Biochemist: The target is a bacterial iron-binding zinc finger CDGSH type domain-containing protein: MSAEQRHKPDVLKQYESHGIVVHWEPKLCIHVSNCVRALPHVFKPDTRPWINIEADSADEVATAIEMCPTGALSYMRTDGAPQETPASPTQVQPRPNGPLFVRGAVEMIDAEGNVTRKATRVALCRCGQSSNKPYCDLSHRAAGFRS

The starting design is a 77-residue minibinder: QYNYNKYTDTLDGFVALKNEIIRAYTEDRKEFWRLLKLFLEIGDYQIKKVKNKDIRIRFRLMRVVIEEIFPEEVALQ

Structure prediction before any mutation:
């Protein structure tokens, strides 16, 4: 068995419609569910595939995705509309008893100096218990983390 | 069963189960299969029983996450 099969590869899925490509990284999702609340006809957790991006305009889909705090959902515009504008200045907001929500032009860099992610939105573990460090996986709730 | 009740009664318990499945895949593959089966059973139960729509959506999203990380493994159940 190859090293990749001993460890599940990180999942990245693309959903393409006219004007927008949506990226979905399920391992980063902490089920805040802002996407479903904003566009329940697009983001349908009880269907497969669960993202029906042709059900609304690229503008509406992009707006809903920007409400995802972890970057599990992201997008690229292919219709000449502006790409997502990172917050400026970069904002780092501690959630009560939870992660750091970061909004800005972010590069995640590992201990060896390699860039592992470029993002506009991430949620970073503060409790030390995440199974997906440095990213939040909601372990802070079970751990009883207090800030 | 003790572990069964721990996971069936709260959203936080189901999050803990999801995270343990991801960890067990690399650390204890036999435990991974046991936990995956439990996760699917609890998820189906909670989705049917939970009346609060927002909480039900969160159970469904956790199901999406596991199915997309472990699609072949879920299909074997």
């Amino acid at each position: 068995m190859s090293a990749e099969q001993r460890h599940k590869p990180d999942v990245l899925k693309q959903y393409e419609s006219h004007g927008i490509v949506v990226h979905w990284e399920p391992k980063l999702c902490i089920h805040v569910s802002n996407c479903v609340r904003a566009l329940p006809h697009v983001f349908k957790p009880d269907t497969r595939p669960w993202i029906n991006i042709e059900a609304d305009s690229a503008d509406e889909v992009a707006t809903a995705i920007e409400m995802c705090p972890t970057g599990a959902l992201s997008y690229m515009r292919t219709d000449g509309a502006p790409q997502e504008t990172p917050a400026s200045p970069t904002q780092v907001q501690p959630r009560p008893n939870g992660p750091l929500f970061v909004r800005g032009a972010v590069e995640m860099i590992d201990a060896e100096g390699n860039v592992t992610r470029k993002a506009t939105r991430v949620a970073l573990c503060r409790c030390g218990q995440s199974s997906n460090k440095p990213y939040c996986d909601l372990s802070h709730r079970a751990a009883g983390f207090r800030s | 069963q003790y572990n069964y009740n721990k996971y069936t009664d709260t959203l936080d318990g189901f999050v803990a189960l999801k995270n343990e499945i991801i960890r067990a895949y690399t650390e204890d593959r036999k435990e991974f299969w046991r936990l995956l089966k439990l996760f699917l059973e609890i998820g189906d139960y909670q989705i049917k029983k939970v009346k609060n729509k927002d909480i039900r959506i969160r159970f469904r999203l956790m199901r999406v996450v596991i199915e997309e990380i472990f699609p072949e493994e879920v299909a074997l159940q």

Where do they meet?

Structural biologist: Every structure here is predicted, and every binding outcome is inferred from those models, without measurement. Binder helix 3 lies across the target's Trp24, Pro26, His31, Pro45 and Trp50, a patch bordered by positive Lys13, Arg37 and Arg48. Helix 1 reaches the target's Lys8, Asp137, Leu138 and Arg141.

Biochemist: Take Y25S with F70D. Binder Tyr25 in helix 1 rests against target His7 and Lys8, and binder Phe70, in a loop, against Lys8. Is this variant worse at binding than the starting parent sequence?

Structural biologist: Yes, it's predicted to be far worse. Neither replacement holds a contact, and binder Glu68 loses its salt bridge to target Lys13. Removing both rings probably leaves target Lys8 poorly supported.

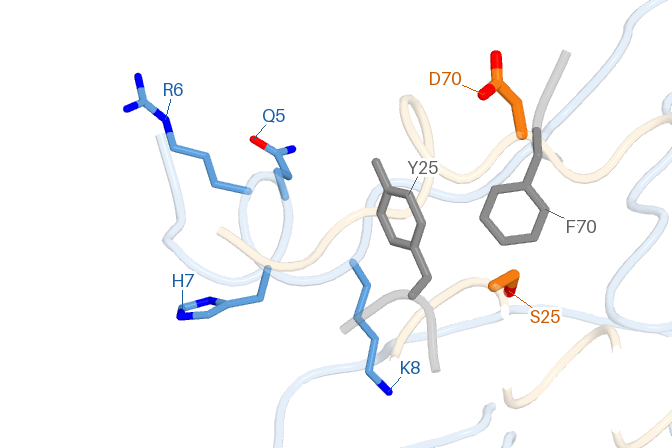
Y25S and F70D near target His7 and Lys8, with old side chains gray, new ones orange and target residues blue. Here and below, any dashes link polar atoms that lie close in one sampled model; the description keeps to bonds found in a majority of the models.

Biochemist: Binder Leu61 in helix 3 meets target His31, Ser33 and Trp50. Does L61Y, with F70Y beside target Lys8, improve binding?

Structural biologist: No, predicted binding is much weaker. Binder Tyr70 keeps its contact, while Tyr61 adds target residues including Trp24 and Pro45. Despite touching more, a large ring with a hydroxyl may fit this spot badly.

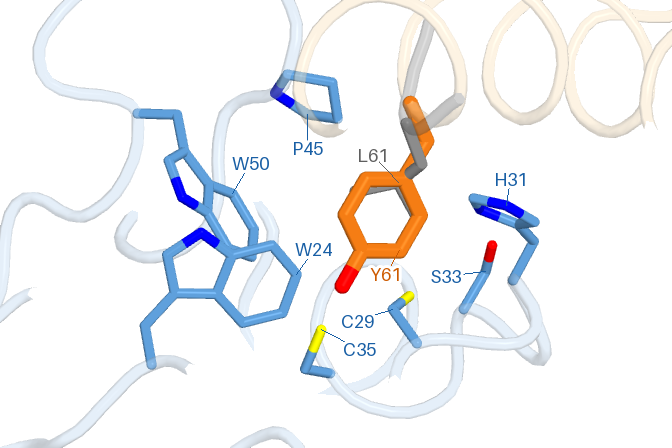
L61Y among target Trp24, His31, Ser33 and Trp50.

Biochemist: Binder Arg29 in helix 2 grazes target Gln5 and Arg6, and binder Glu72 in helix 4 grazes target Lys8. How does R29E with E72I stack up against the parent sequence?

Structural biologist: Behind it, in the prediction. Binder Glu29 leans on target Arg6, but binder Ile72 finds no lasting partner and neighbouring Glu73 loses its salt bridge to target Lys8. Weaker charge pairing there may be the cost.

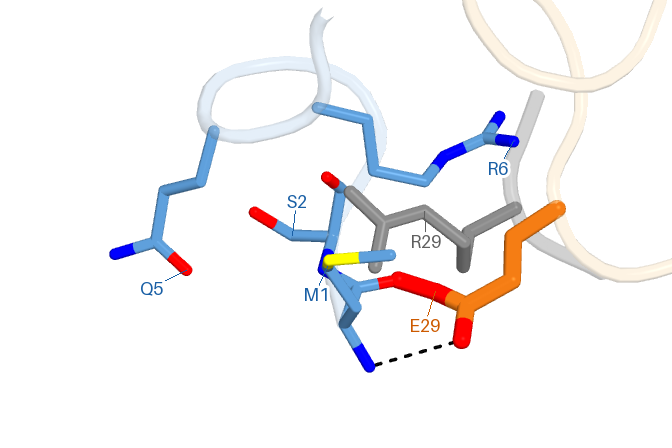
R29E beside target Gln5 and Arg6.

Biochemist: Binder Tyr7 in helix 1 has no regular contact. Binder Glu68 in helix 3 touches target Pro26, pairs with Lys13 and hydrogen-bonds to Trp24. With Y7E and E68D, is binding predicted to drop?

Structural biologist: No, it's predicted to rise, and both mutations enter the parent sequence. Binder Asp68 keeps those partners and adds a salt bridge to target Arg48. The shorter acid may suit this positive rim, though Y7E could also contribute.

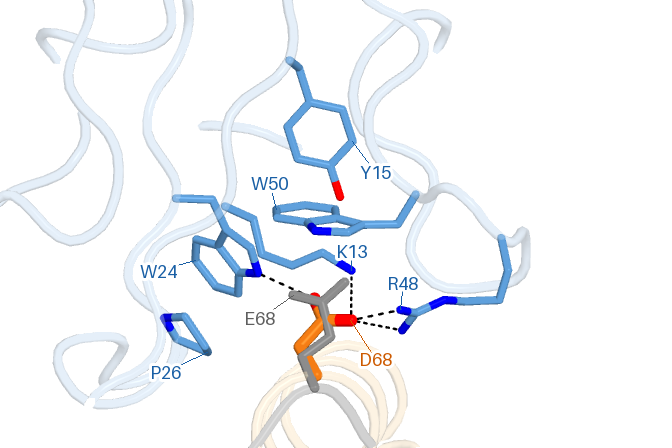
E68D among target Lys13, Trp24, Pro26 and Arg48.

Biochemist: Binder Val64 in helix 3 sits against target Pro45 and Trp50. Might V64L, with R29M near target Arg6, bind more poorly?

Structural biologist: No, similar binding is expected, so the parent sequence stays. Binder Leu64 also reaches target Trp24 and Arg48, and binder Met29 settles on target Arg6. There seems to be room for leucine, without a clear reward.

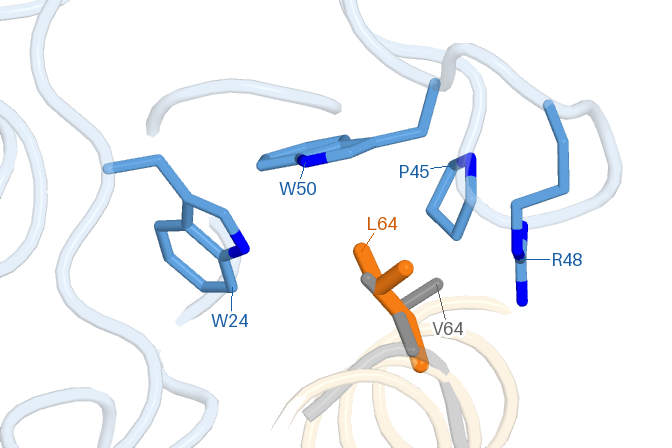
V64L with target Trp24, Pro45, Arg48 and Trp50.

Biochemist: In helix 3, binder Arg60 forms a salt bridge with target Asp46, and binder Met62 lies on target His31. Is R60M with M62T worse than the parent sequence?

Structural biologist: No, it's predicted to bind better, and both mutations are carried forward. Binder Met60 covers target Pro45 and Asp46. Binder Thr62 only brushes target His31, which gains packing from binder Leu11 and a hydrogen bond from binder Arg58. Methionine may suit the nonpolar proline while the smaller threonine makes room, but the trial can't separate their effects.

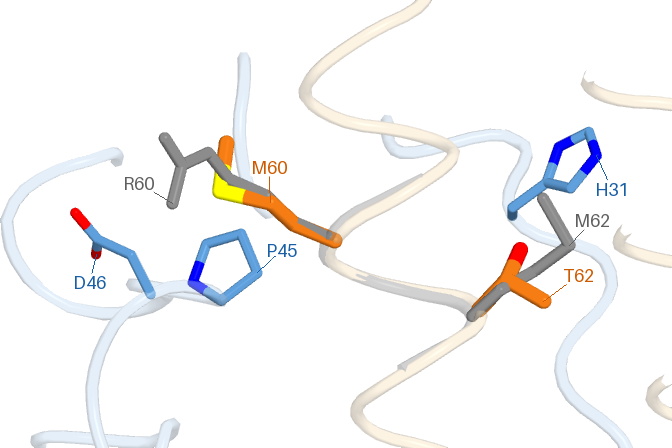
R60M and M62T with target His31, Pro45 and Asp46.

Biochemist: Binder Arg29 now lacks a stable partner, and Val64 still meets target Pro45 and Trp50. Does R29K with V64A improve binding?

Structural biologist: No, predicted binding stays about the same, and neither is kept. Binder Lys29 stays free, and Ala64 retains only target Trp50. A small nonpolar side chain apparently suffices.

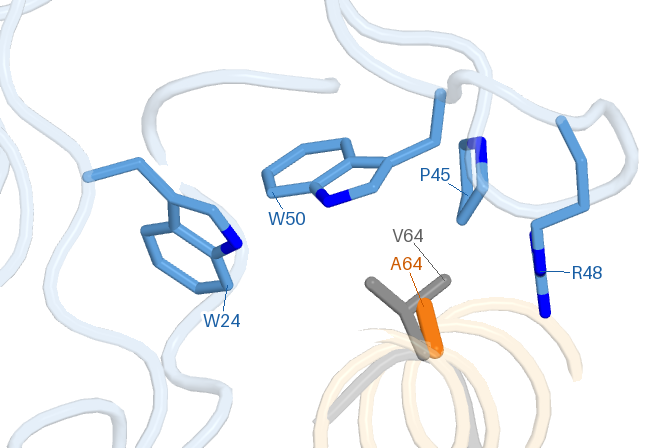
V64A beside target Pro45 and Trp50.

Biochemist: Binder Val65 in helix 3 nestles against target Trp24, Pro26 and Cys29, and binder Tyr25 against target Lys8. How does Y25L with V65Y compare?

Structural biologist: Far behind in predicted binding. Binder Leu25 merely skims target His7. Binder Tyr65 trades target Trp24 and Cys29 for Lys27 and His31, suggesting that the ring can't fit where valine does.

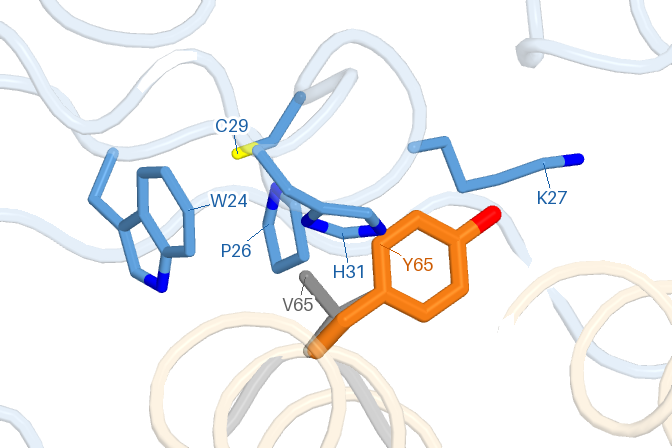
V65Y among target Trp24, Pro26, Lys27, Cys29 and His31.

Biochemist: In helix 1, binder Val15 touches target Leu138, while binder Thr26 has no consistent contact. With V15M and T26W, is binding predicted to drop?

Structural biologist: No, it's predicted to stay level, and neither is kept. Binder Met15 adds target Ile30, and binder Trp26 hydrogen-bonds to the backbone of target Lys8. The contacts don't explain why no gain follows.

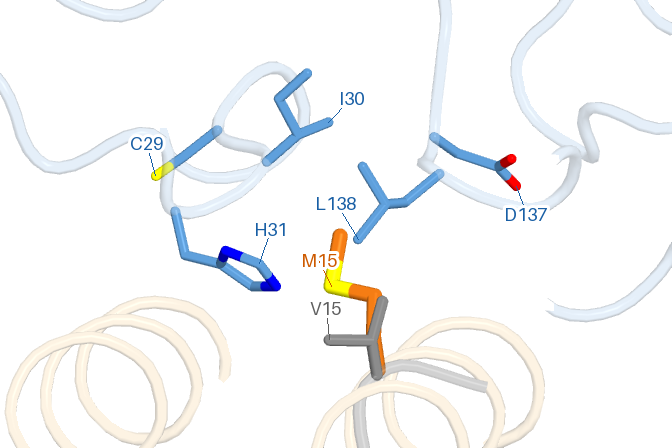
V15M near target Ile30 and Leu138.

Biochemist: Binder Leu61 now contacts target Cys29, His31, Ser33 and Trp50, and binder Glu67 in helix 3 pairs with target Arg48. Might L61F with E67V bind more poorly?

Structural biologist: Yes, much poorer binding is expected. The variant can't be placed reliably, so its contacts are unknown. Crowding by the ring is plausible, perhaps compounded by the lost charge.

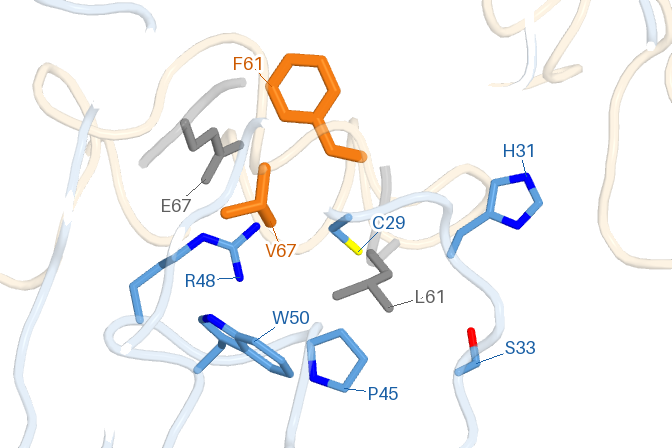
L61F and E67V laid onto the parent pose, near target His31, Arg48 and Trp50.

Biochemist: Binder Lys18 in helix 1 brushes target Cys29 and Asp137, and binder Val65 meets target Trp24, Pro26 and Cys29. Is K18G with V65T worse?

Structural biologist: Yes, far worse in the prediction, with no dependable bound arrangement. Glycine may loosen the helix, and threonine may put a hydroxyl against a nonpolar surface.

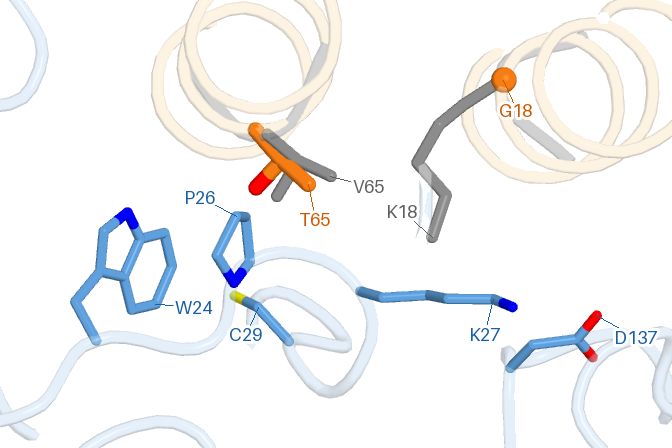
K18G and V65T overlaid on the parent pose, near target Trp24, Pro26, Cys29 and Asp137.

Biochemist: Binder Asp68 now touches target Lys13 and Pro26 and hydrogen-bonds to Trp24. Does D68L improve binding, together with L61W at the leucine touching target His31 and Trp50?

Structural biologist: No, predicted binding falls sharply, and no trustworthy complex emerges. Leucine can't make that hydrogen bond, and tryptophan is probably too bulky at 61.

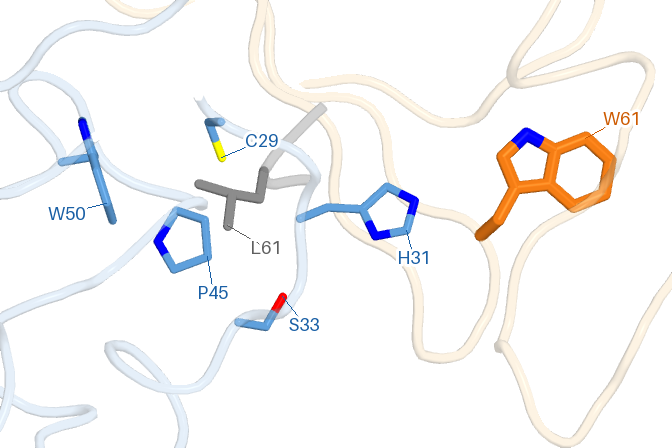
L61W superimposed on the parent pose, among target Cys29, His31, Ser33 and Trp50.

Biochemist: Binder Tyr25 lies on target Lys8, and binder Glu67 pairs with target Arg48. How does Y25Q with E67Q stack up?

Structural biologist: Roughly level, as modelled, so the parent sequence stays. Binder Gln25 touches target His7 and Lys8, hydrogen-bonding to the latter's backbone, and binder Gln67 rests on target Arg48. Binder Asp68 picks up a salt bridge to that arginine, which may compensate.

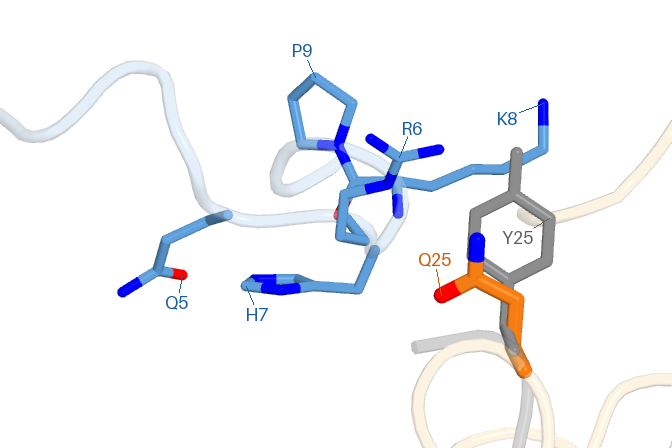
Y25Q beside target His7, Lys8 and Pro9.

Biochemist: In helix 3, binder Ile69 contacts target Pro9, Pro26 and Lys27, and binder Val64 contacts target Pro45 and Trp50. With V64S and I69Y, is binding predicted to drop?

Structural biologist: Yes, a large drop is predicted. Binder Ser64 hydrogen-bonds to the backbone of target Pro45, while binder Tyr69 leaves target Pro9 and adds Lys8 and Val11. Burying a hydroxyl or accommodating the ring could outweigh those additions.

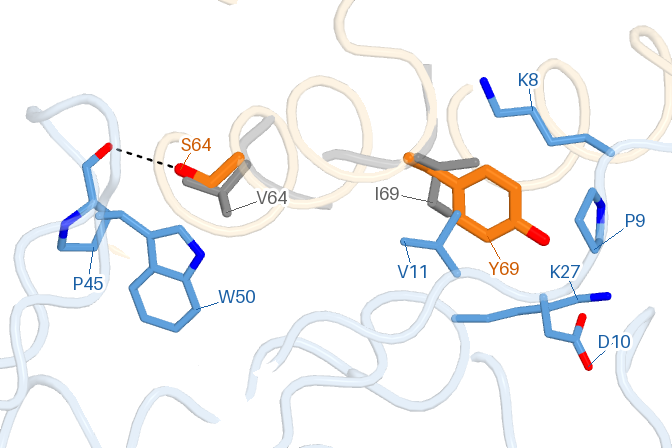
V64S and I69Y with target Lys8, Val11, Lys27, Pro45 and Trp50.

Biochemist: Binder Leu11 in helix 1 touches target His31. Might L11N bind more poorly, with E67D shortening the partner of target Arg48?

Structural biologist: Yes, far poorer binding is expected, and the binder's placement is uncertain. Asparagine may spoil the packing on the histidine, or aspartate may weaken helix 3.

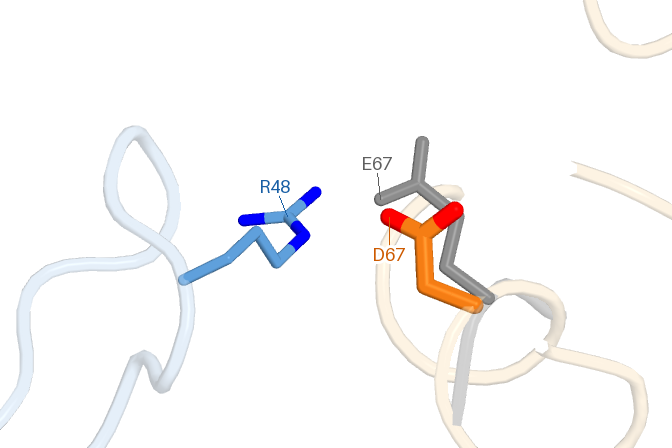
E67D laid onto the parent pose beside target Arg48.

Biochemist: Binder Ile22 in helix 1 meets target Pro9, while binder Lys37 in helix 2 has no settled contact. Is I22Y with K37R worse?

Structural biologist: No, predicted binding is comparable, and neither is kept. Binder Tyr22 holds target Pro9 and adds Lys27, and binder Arg37 stays unengaged. Position 22 seems to have space for a ring.

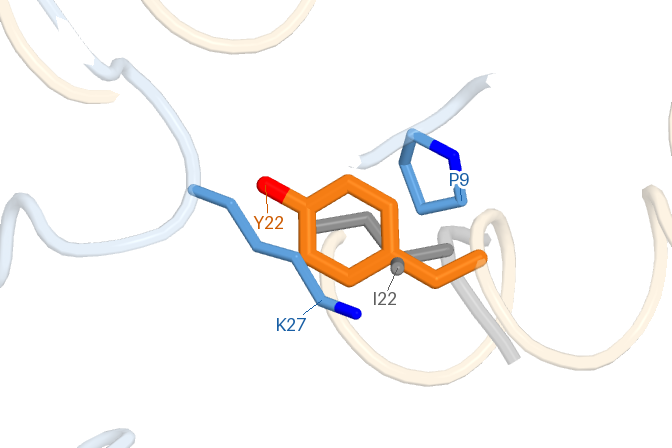
I22Y with target Pro9 and Lys27.

Biochemist: Binder Asp68 hydrogen-bonds to target Trp24, and binder Glu73 in helix 4 pairs with target Lys8. Does D68W with E73D improve binding?

Structural biologist: No, it's predicted to bind much worse. Binder Trp68 spreads over target Lys13, Tyr15, Trp24, Pro26 and Trp50 without that hydrogen bond, and binder Asp73 loses the salt bridge. Extra packing apparently can't replace these polar links.

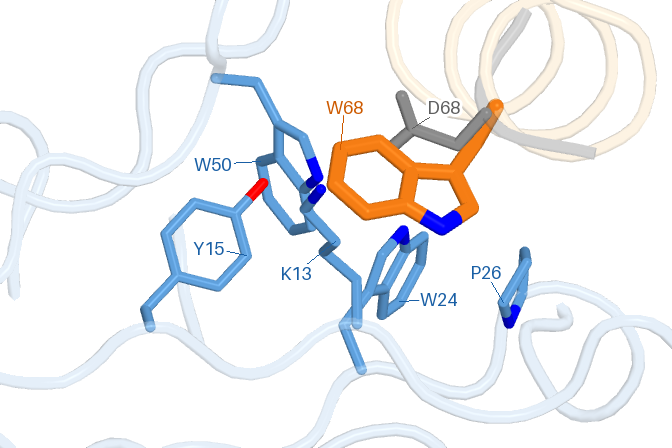
D68W among target Lys13, Tyr15, Trp24, Pro26 and Trp50.

Biochemist: Binder Val15 touches target Leu138, and binder Val64 touches target Pro45 and Trp50. How does V15I with V64Y compare?

Structural biologist: It's predicted to fall far behind. Binder Tyr64 hydrogen-bonds to the target backbone at Pro45 and Thr47. Target His31 gains binder Ile15 and Lys18, but loses binder Leu11 and a hydrogen bond from binder Arg58. Either larger side chain may shift the fit.

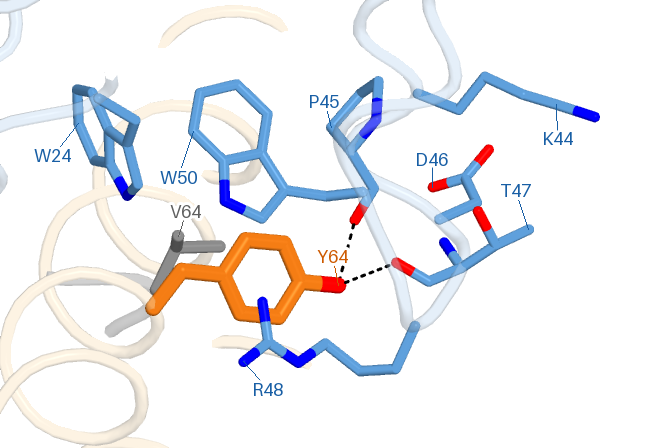
V64Y near target Pro45, Thr47, Arg48 and Trp50.

Biochemist: In helix 3, binder Arg58 hydrogen-bonds to target His31 and sits near Arg37, while binder Arg63 is close to target Arg48. With R58Q and R63K, is binding predicted to drop?

Structural biologist: No, it's predicted to hold level, and the parent sequence stays. Binder Gln58 touches target His31 without hydrogen bonds, and binder Lys63 hardly reaches target Arg48. Reduced repulsion may offset the lost bonds.

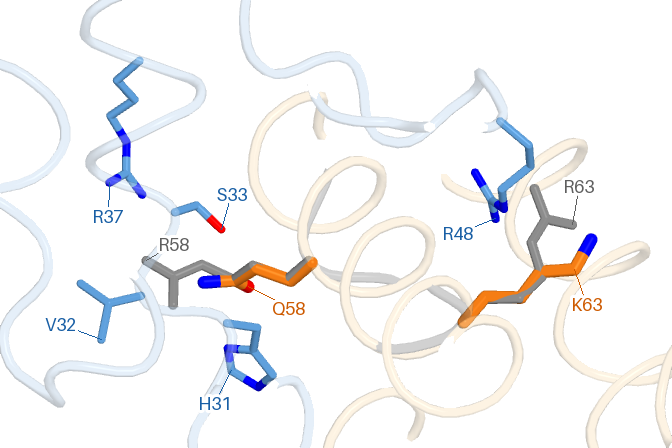
R58Q and R63K with target His31, Arg37 and Arg48.

Biochemist: Which design is best overall?

Structural biologist: The one carrying Y7E, R60M, M62T and E68D, which has a confidently modelled interface and is predicted to bind far better than the start: QYNYNKETDTLDGFVALKNEIIRAYTEDRKEFWRLLKLFLEIGDYQIKKVKNKDIRIRFMLTRVVIEDIFPEEVALQ

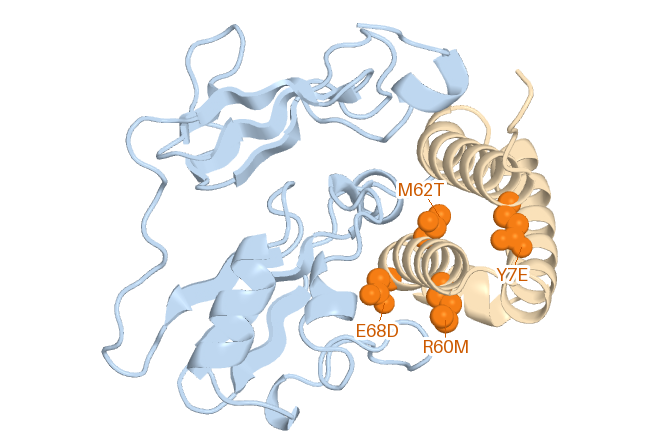
The final complex, with the target pale blue, the binder pale orange, and Y7E, R60M, M62T and E68D as orange spheres.

Biochemist: What does this target want from a binder?

Structural biologist: The predictions favor compact nonpolar side chains along binder helix 3: Leu61 against target His31 and Trp50, Val65 against target Trp24 and Pro26, and Ile69 against target Pro9 and Pro26. Binder position 64 accepts alanine, valine or leucine, and Met60 with Thr62 is a favored pair.

Around that core, they favor binder acids facing positive target residues: Asp68 near target Lys13 and bonded to Trp24, and Glu72 and Glu73 beside target Lys8. Binder Leu11 and Phe70 add packing on target His31 and Lys8, respectively.

They disfavor variants with aromatic rings at binder positions 61, 64, 65 or 69, hydroxyls at 64 or 65, or hydrophobic residues at 68. The mutations come in pairs, so each preference is an inference, but more contacts alone don't make a better predicted binder.